# Mutating a minibinder against the lipoprotein YehR

Our target is the putative lipoprotein YehR from Bacillota, or possibly one domain of it: MKKFKGAIGLLALTLFLAACGGEEASTRTFEMENNGIVTTMVYTTEGDKVTKQSTENLIQYDLAGIESKDQARELFDPLIGEFQGIEGITHQMEYEEDQAVETMEIDYETVDFDEIENLPGMSFSDDPKDNGVSMEKSLEILESQGFKEVE

And here is our starting design, a minibinder of 67 residues: MISEESEKLIEAILDKYEEKFNISKNRDYIKKIAEKVIEKNPDVSKKQLETVIMLLRLSYFIVFSKN

Predicted starting complex, target first:
Amino acid sequence: MKKFKGAIGLLALTLFLAACGGEEASTRTFEMENNGIVTTMVYTTEGDKVTKQSTENLIQYDLAGIESKDQARELFDPLIGEFQGIEGITHQMEYEEDQAVETMEIDYETVDFDEIENLPGMSFSDDPKDNGVSMEKSLEILESQGFKEVE
Amino acid sequence: MISEESEKLIEAILDKYEEKFNISKNRDYIKKIAEKVIEKNPDVSKKQLETVIMLLRLSYFIVFSKN
């Protein structure tokens, strides 16, 4: 009779560890205020891997020297065209009576990194296709720019 | 298309933020868009232009992978 060396037990333990080791999506939120712009960034992560990032900018018209919603449209609409029509990126501007709300979201699981690597605001030290997007490295930059994590 | 005075204003604002916010990779893009704003808005104030540049200098996607 041939001895089995715990192969069934290893498979069961491996399945249990994989289930227990599975990382659920979590979010981390960062805020900064500068020049009357309140910026909020939300990172969705699985371990150190960032799977999605969103940014919200609140621009108070009076702090920016902007007199009306119509004037805000003229100033800010040119900023949003570069990101339109890119798969995995949502970019929009909403103009309220007292402030503009700019939002952007990128789904790192959907985007083609070769297509977006030359877009403004992208800063990749290595090919993200090979290494993914790191929360730890994003945190270093966020902190250097004056962002603080919020609950 | 834009005045020499406006070009100097853009460069002064960019120099102000270059060291603090590491905008060197995006400087030409930020300048290009700021020039478009001035062309469409000849009466733009310094304060309004600083707001535009601040929005552009904010990196929506600051990401590094380290090997």

Let's look at the site. The target offers a helical stretch from Glu74 to Leu79, neighbouring strands bearing Ile37, Ile59 and Met104, a loop around Pro120, and another helix bearing Ile141. The binder meets it mainly with its third helix, helped by the second helix and the loops.

Every structure and outcome here is computed, so take the effects on binding as plausible guesses that nobody has measured. We compare each variant with the current lead, which for now is the starting design.

## Glutamine 48 to alanine

Gln48, in the binder's third helix, hydrogen-bonds to the backbone of target Gly65 and rests against Leu75. Trimming it to alanine has a neutral predicted effect, so the glutamine stays. Ala48 makes a backbone hydrogen bond with target Ala64, while binder Ser45 takes over the bond to Gly65, which may compensate.

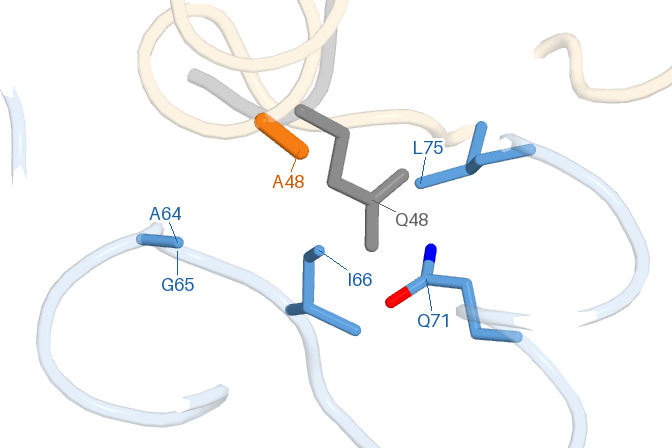
Glutamine 48 to alanine near target Ala64, Gly65 and Leu75, with the old side chain gray, the new one orange and target residues blue. The close-ups each come from a single predicted structure, whose polar contacts are dashed; the text follows the consensus of the predictions, so the two can differ.

## Phenylalanine 64 to threonine

At the far end of that helix, Phe64 lies against target Ser123 and Ile141. With threonine, the predicted effect is again neutral, and we keep the current lead. Thr64 touches target Phe124 and Asp126 and hydrogen-bonds to Ser125, apparently an even trade for the ring's packing.

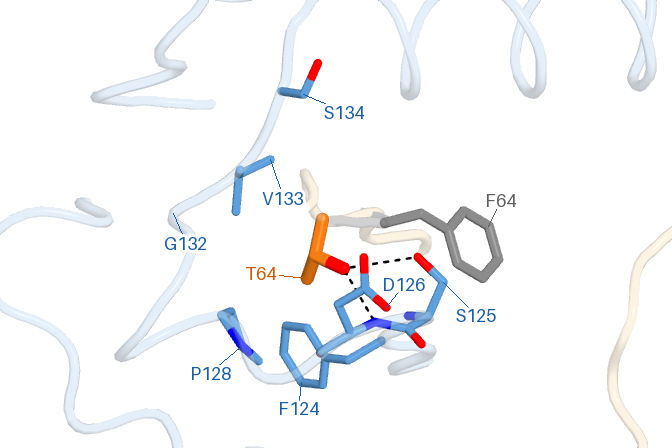
Phenylalanine 64 to threonine beside target Phe124, Ser125 and Asp126.

## Valine 52 to proline

Val52, within the third helix, sits against target Phe76 and Leu79. The predicted effect of proline is negative, and we discard the variant. Pro52 still reaches Phe76 but loses Leu79. Proline also lacks the amide hydrogen that helical hydrogen bonding needs, so it probably unsettles the binder's main contact helix.

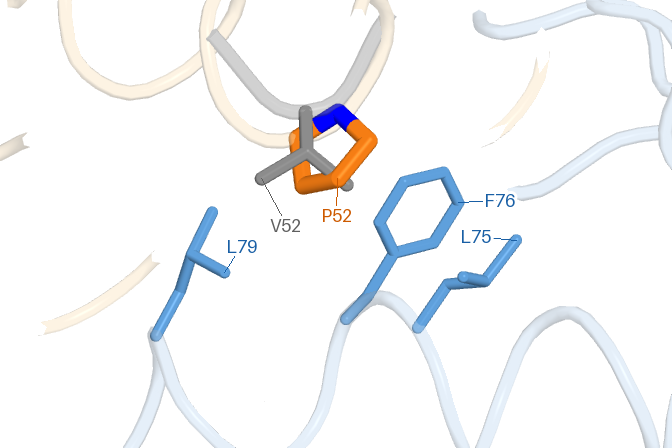
Valine 52 to proline facing target Leu75, Phe76 and Leu79.

## Asparagine 67 to valine

The binder's last residue, Asn67, only grazes target Asp126 and Asn131. Valine here has a positive predicted effect, and this variant becomes the current lead. Yet Val67 merely brushes target Gly132, so the contacts don't explain the gain.

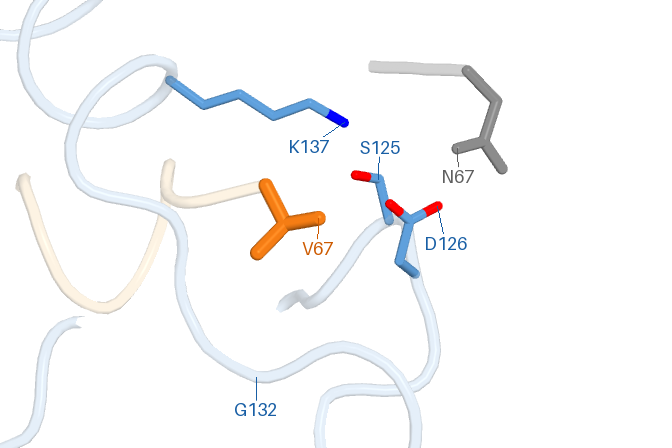
Asparagine 67 to valine near target Asp126 and Gly132, with the old binder laid onto the new pose.

## Tyrosine 60 to methionine

In the current lead, Tyr60 of the third helix hydrogen-bonds to the backbone of target Leu79 and leans on Phe83. Methionine comes out neutral in the prediction, and we retain tyrosine. Met60 settles against target Gly121 instead. New contacts elsewhere, including a hydrogen bond from binder Tyr29 to target Glu82, may offset the losses.

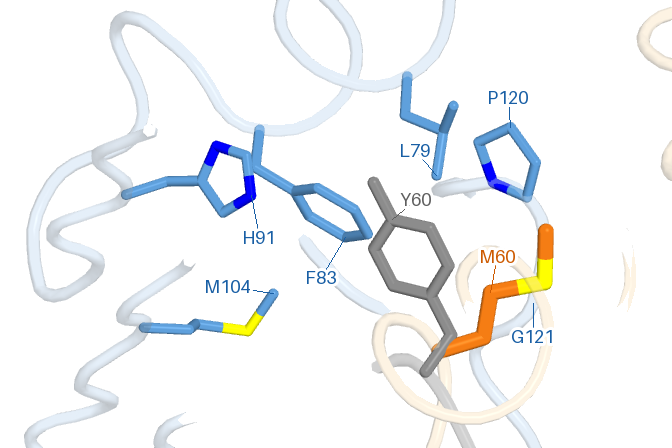
Tyrosine 60 to methionine among target Leu79, Phe83 and Gly121.

## Lysine 47 to histidine

Near the start of the third helix, Lys47 hydrogen-bonds to the backbone of target Leu63 and touches Ala64. Histidine has no appreciable predicted effect and is not adopted. It makes the same contacts, which suggests that a full positive charge is unnecessary here.

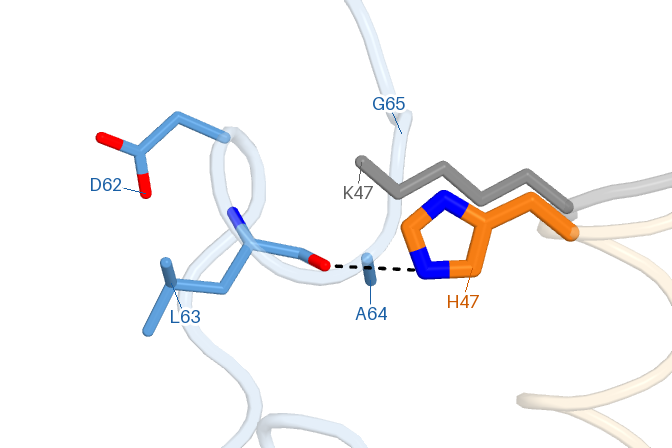
Lysine 47 to histidine beside target Leu63 and Ala64.

## Lysine 47 to arginine

What about arginine in place of that lysine, facing target Leu63 and Ala64? The predicted effect is neutral too, so Lys47 remains. Arg47 preserves those contacts and adds a hydrogen bond to target Asn35. An extra bond at the rim may be worth little, since water can satisfy the same groups.

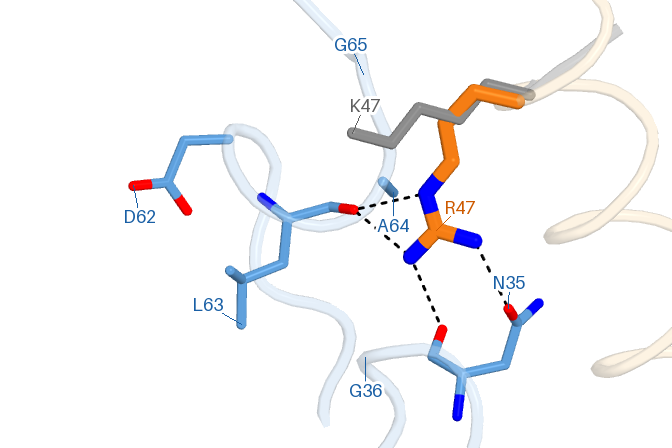
Lysine 47 to arginine near target Asn35, Leu63 and Ala64.

## Asparagine 41 to aspartate

Asn41, in the loop before the binder's third helix, hydrogen-bonds to the backbone of target Glu74 and nestles against Glu74 and Leu75. Aspartate has nearly the same shape but carries a charge. Its predicted effect is strongly negative, and we drop it. The hydrogen bond and packing disappear, and Asp41 lies close to the acidic Glu74. Most likely we pay both for removing a hydrogen-bond donor and for bringing like charges together.

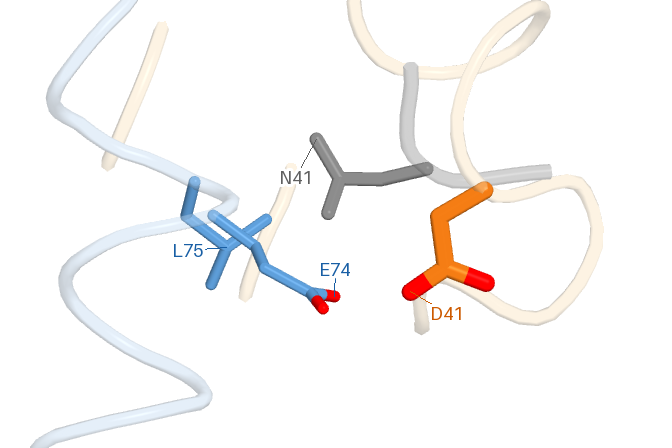
Asparagine 41 to aspartate beside target Glu74 and Leu75.

## Valine 67 to phenylalanine

Back at the binder's tail, Val67 is just within reach of target Gly132. Enlarging it to phenylalanine leaves the prediction essentially unchanged, so valine stays. The ring finds target Ser125, but a small polar residue probably offers it little hydrophobic surface.

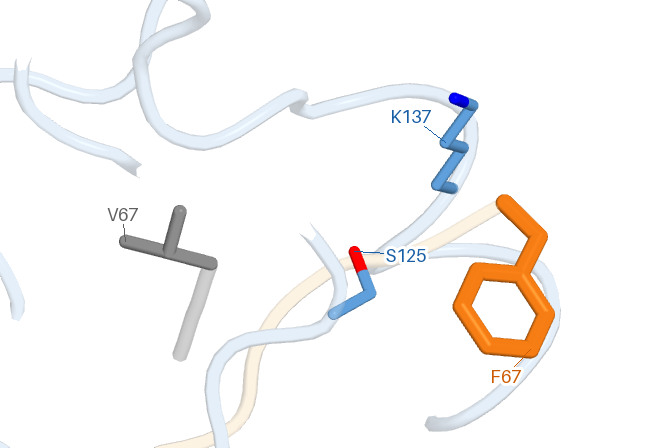
Valine 67 to phenylalanine near target Ser125 and Lys137, with the old binder laid onto the new pose.

## Leucine 58 to isoleucine

Leu58, in the third helix, contacts Ile37 on a target strand. For its isomer isoleucine, the predicted effect is neutral, and the current lead stands. Ile58 only skims target Thr39, Met41, Thr55 and Asn57, so close packing on Ile37 seems dispensable at this position.

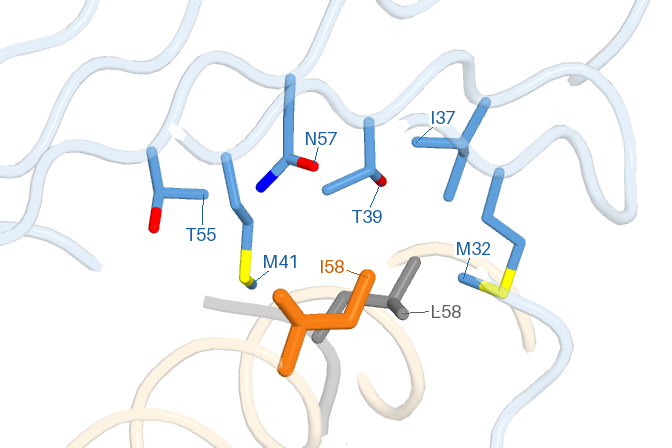
Leucine 58 to isoleucine near target Ile37, Thr39, Met41, Thr55 and Asn57.

## Isoleucine 33 to valine

Over in the binder's second helix, Ile33 touches target Leu79. Shortening it to valine makes no real predicted difference, and we keep isoleucine. Val33 still reaches Leu79, so the missing carbon presumably contributes little.

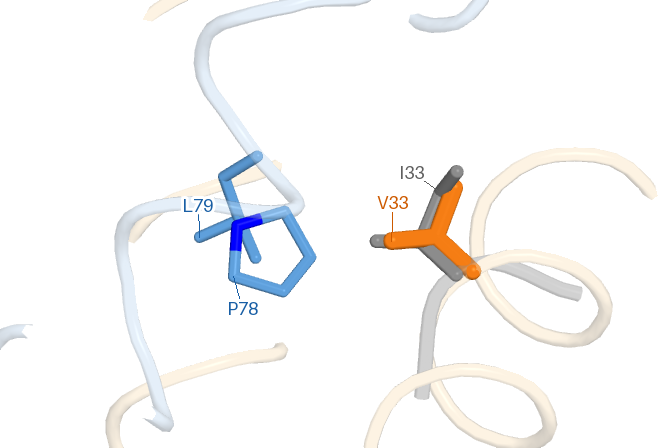
Isoleucine 33 to valine facing target Pro78 and Leu79.

## Leucine 55 to valine

Leu55, midway along the third helix, sits among target Ile37, Asn57, Ile59, Phe76 and Leu79. We put in valine, and the predicted effect is neutral; leucine stays. Val55 holds on to just Ile59 and Leu79. Perhaps that is enough while neighbouring binder residues cover the rest of this hydrophobic patch.

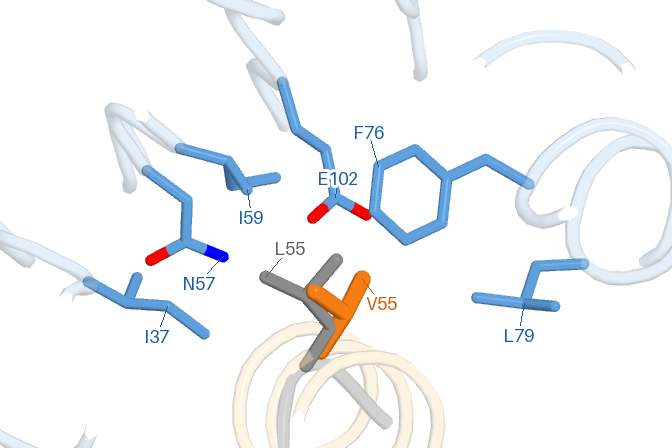
Leucine 55 to valine among target Ile37, Asn57, Ile59, Phe76 and Leu79.

## Isoleucine 62 to glutamate

Late in the third helix, Ile62 rests on target Met41. Swapping it for the charged glutamate has a positive predicted effect, and the variant takes over as the current lead. Glu62 hydrogen-bonds to target Gln145, while binder Phe61 loses its contact with that residue. A carboxylate is a good partner for a glutamine amide, which may account for the gain.

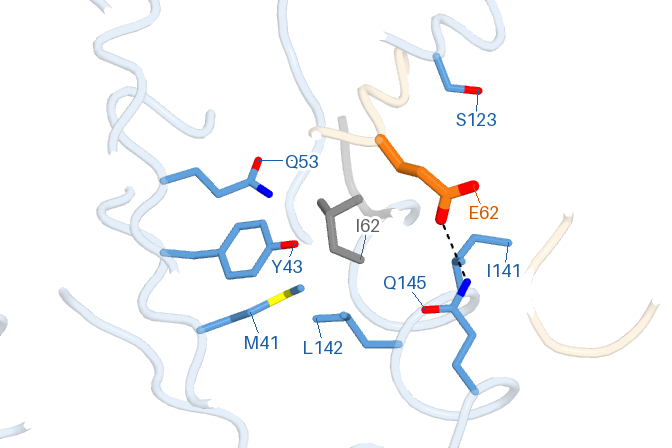
Isoleucine 62 to glutamate near target Met41 and Gln145.

## Serine 59 to isoleucine

One helical turn earlier, Ser59 hydrogen-bonds to target Glu102 and touches Met104. Isoleucine cannot make that side-chain bond. The predicted effect is positive, and we carry the mutation forward. Ile59 packs against target Phe83 and His91, and the pose shifts: binder Phe61 gains target Met41 and Ile141, and binder Tyr29 bonds to Glu82, although binder Leu55 leaves Ile37. Better hydrophobic burial, both here and through the shift, is the likely reason.

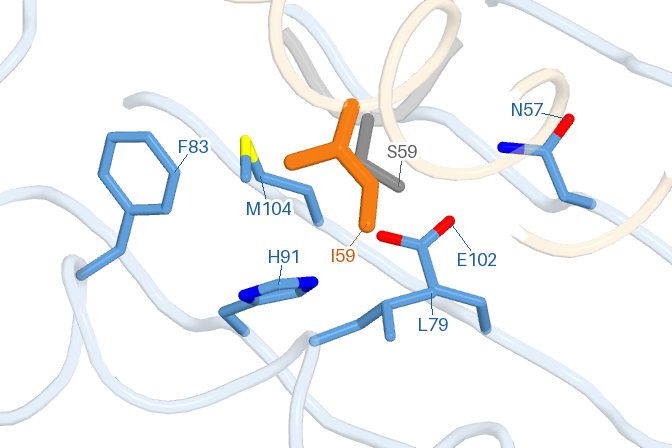
Serine 59 to isoleucine among target Phe83, His91, Glu102 and Met104.

## Lysine 66 to glutamate

In the binder's tail, Lys66 hydrogen-bonds to target Tyr108 and lies along Tyr108 and Val133. Reversing its charge with glutamate is neutral in the prediction, so we stay with lysine. Glu66 makes only glancing contact with those residues and their neighbours, which suggests that the lysine's bond adds little.

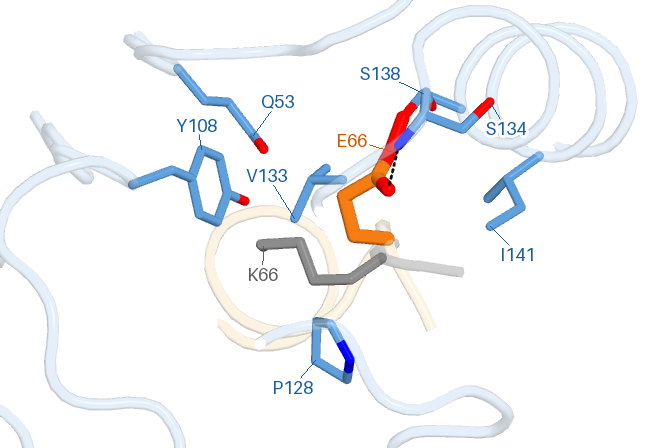
Lysine 66 to glutamate near target Tyr108, Val133 and Ser138.

## Lysine 66 to methionine

Now we replace the same lysine, against target Tyr108 and Val133, with the uncharged methionine. Once more the predicted effect is neutral, and the current lead holds. Met66 scarcely reaches Val133. Positive, negative and nonpolar side chains fare alike, so this position seems permissive.

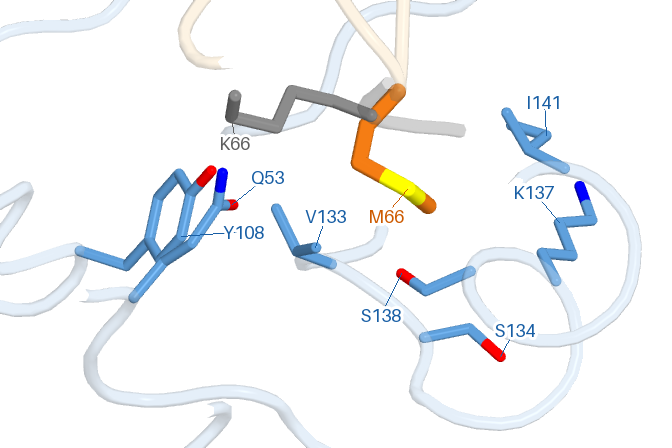
Lysine 66 to methionine near target Tyr108 and Val133.

## Phenylalanine 21 to tyrosine

Phe21, in the binder's first helix, makes faint contact with target Asn34 and Gln145. Adding a hydroxyl to give tyrosine brings no notable predicted change, and phenylalanine remains. Tyr21 packs against Asn34 and hydrogen-bonds to it, but this peripheral bond may do little more than replace one with water.

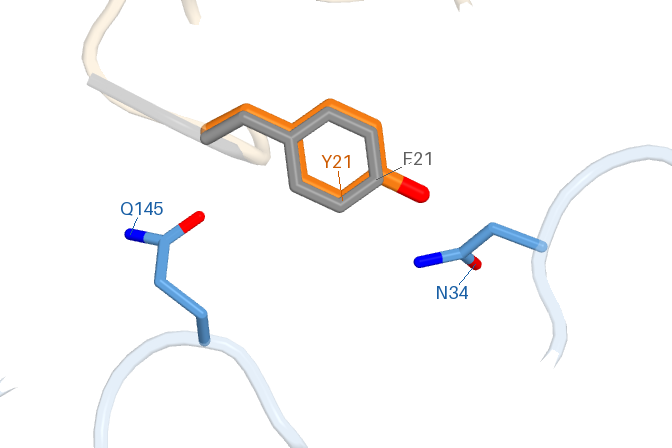
Phenylalanine 21 to tyrosine near target Asn34 and Gln145.

## Valine 67 to asparagine

In the current lead, Val67 now lies against target Lys137 and Ile141. Restoring the original asparagine has a neutral predicted effect, so we keep valine. Asn67 makes a backbone hydrogen bond to target Ser125 instead. Valine's earlier advantage may therefore have depended on the surrounding sequence and pose.

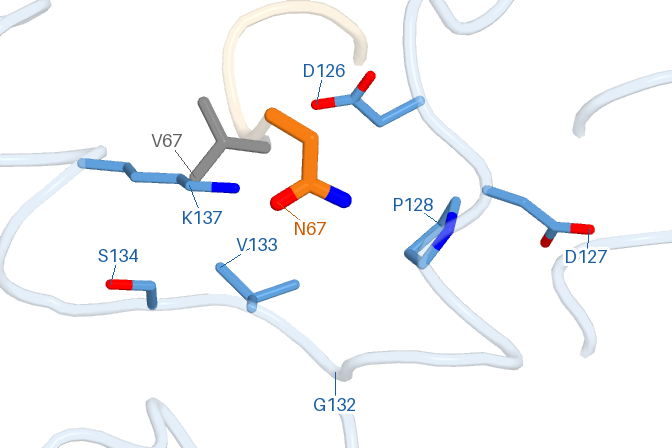
Valine 67 to asparagine near target Asp126, Gly132 and Lys137.

## What this target wants from a binder

The best design overall combines asparagine 67 to valine, isoleucine 62 to glutamate and serine 59 to isoleucine: MISEESEKLIEAILDKYEEKFNISKNRDYIKKIAEKVIEKNPDVSKKQLETVIMLLRLIYFEVFSKV

Its interface is modelled with confidence, and together the mutations have a strongly positive predicted effect relative to the start.

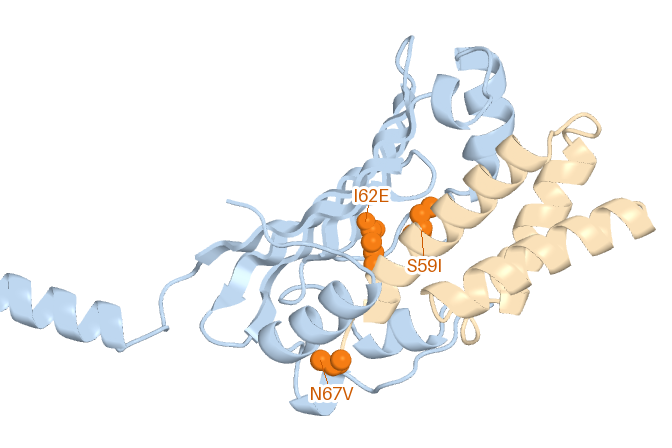
The whole final complex, with the target pale blue, the binder pale orange and side chains that differ from the start as orange spheres.

The predictions favor a largely hydrophobic third helix to carry the interface. Binder Val52 and Leu55 cover target Phe76 and Leu79, with valine also tolerated at 55. Binder position 59 prefers isoleucine to serine, facing target Phe83 and His91, and binder Phe61 lies among target Met41, Ile141, Leu142 and Phe147.

Polar groups need the right setting. At binder position 41, the predictions favor asparagine, a neutral donor to the backbone of target Glu74. At 62 they favor glutamate over isoleucine, though the reason is uncertain: in the final pose it has left target Gln145, packs against Thr55 and Met104, and sits near the like-charged Glu102.

Binder positions 47 and 66 tolerate varied side chains, the preference at 67 seems to depend on context, and extra hydrogen bonds at the rim bring no predicted gain. What the predictions advise avoiding is proline at binder position 52 and, above all, aspartate at 41, next to the target's Glu74.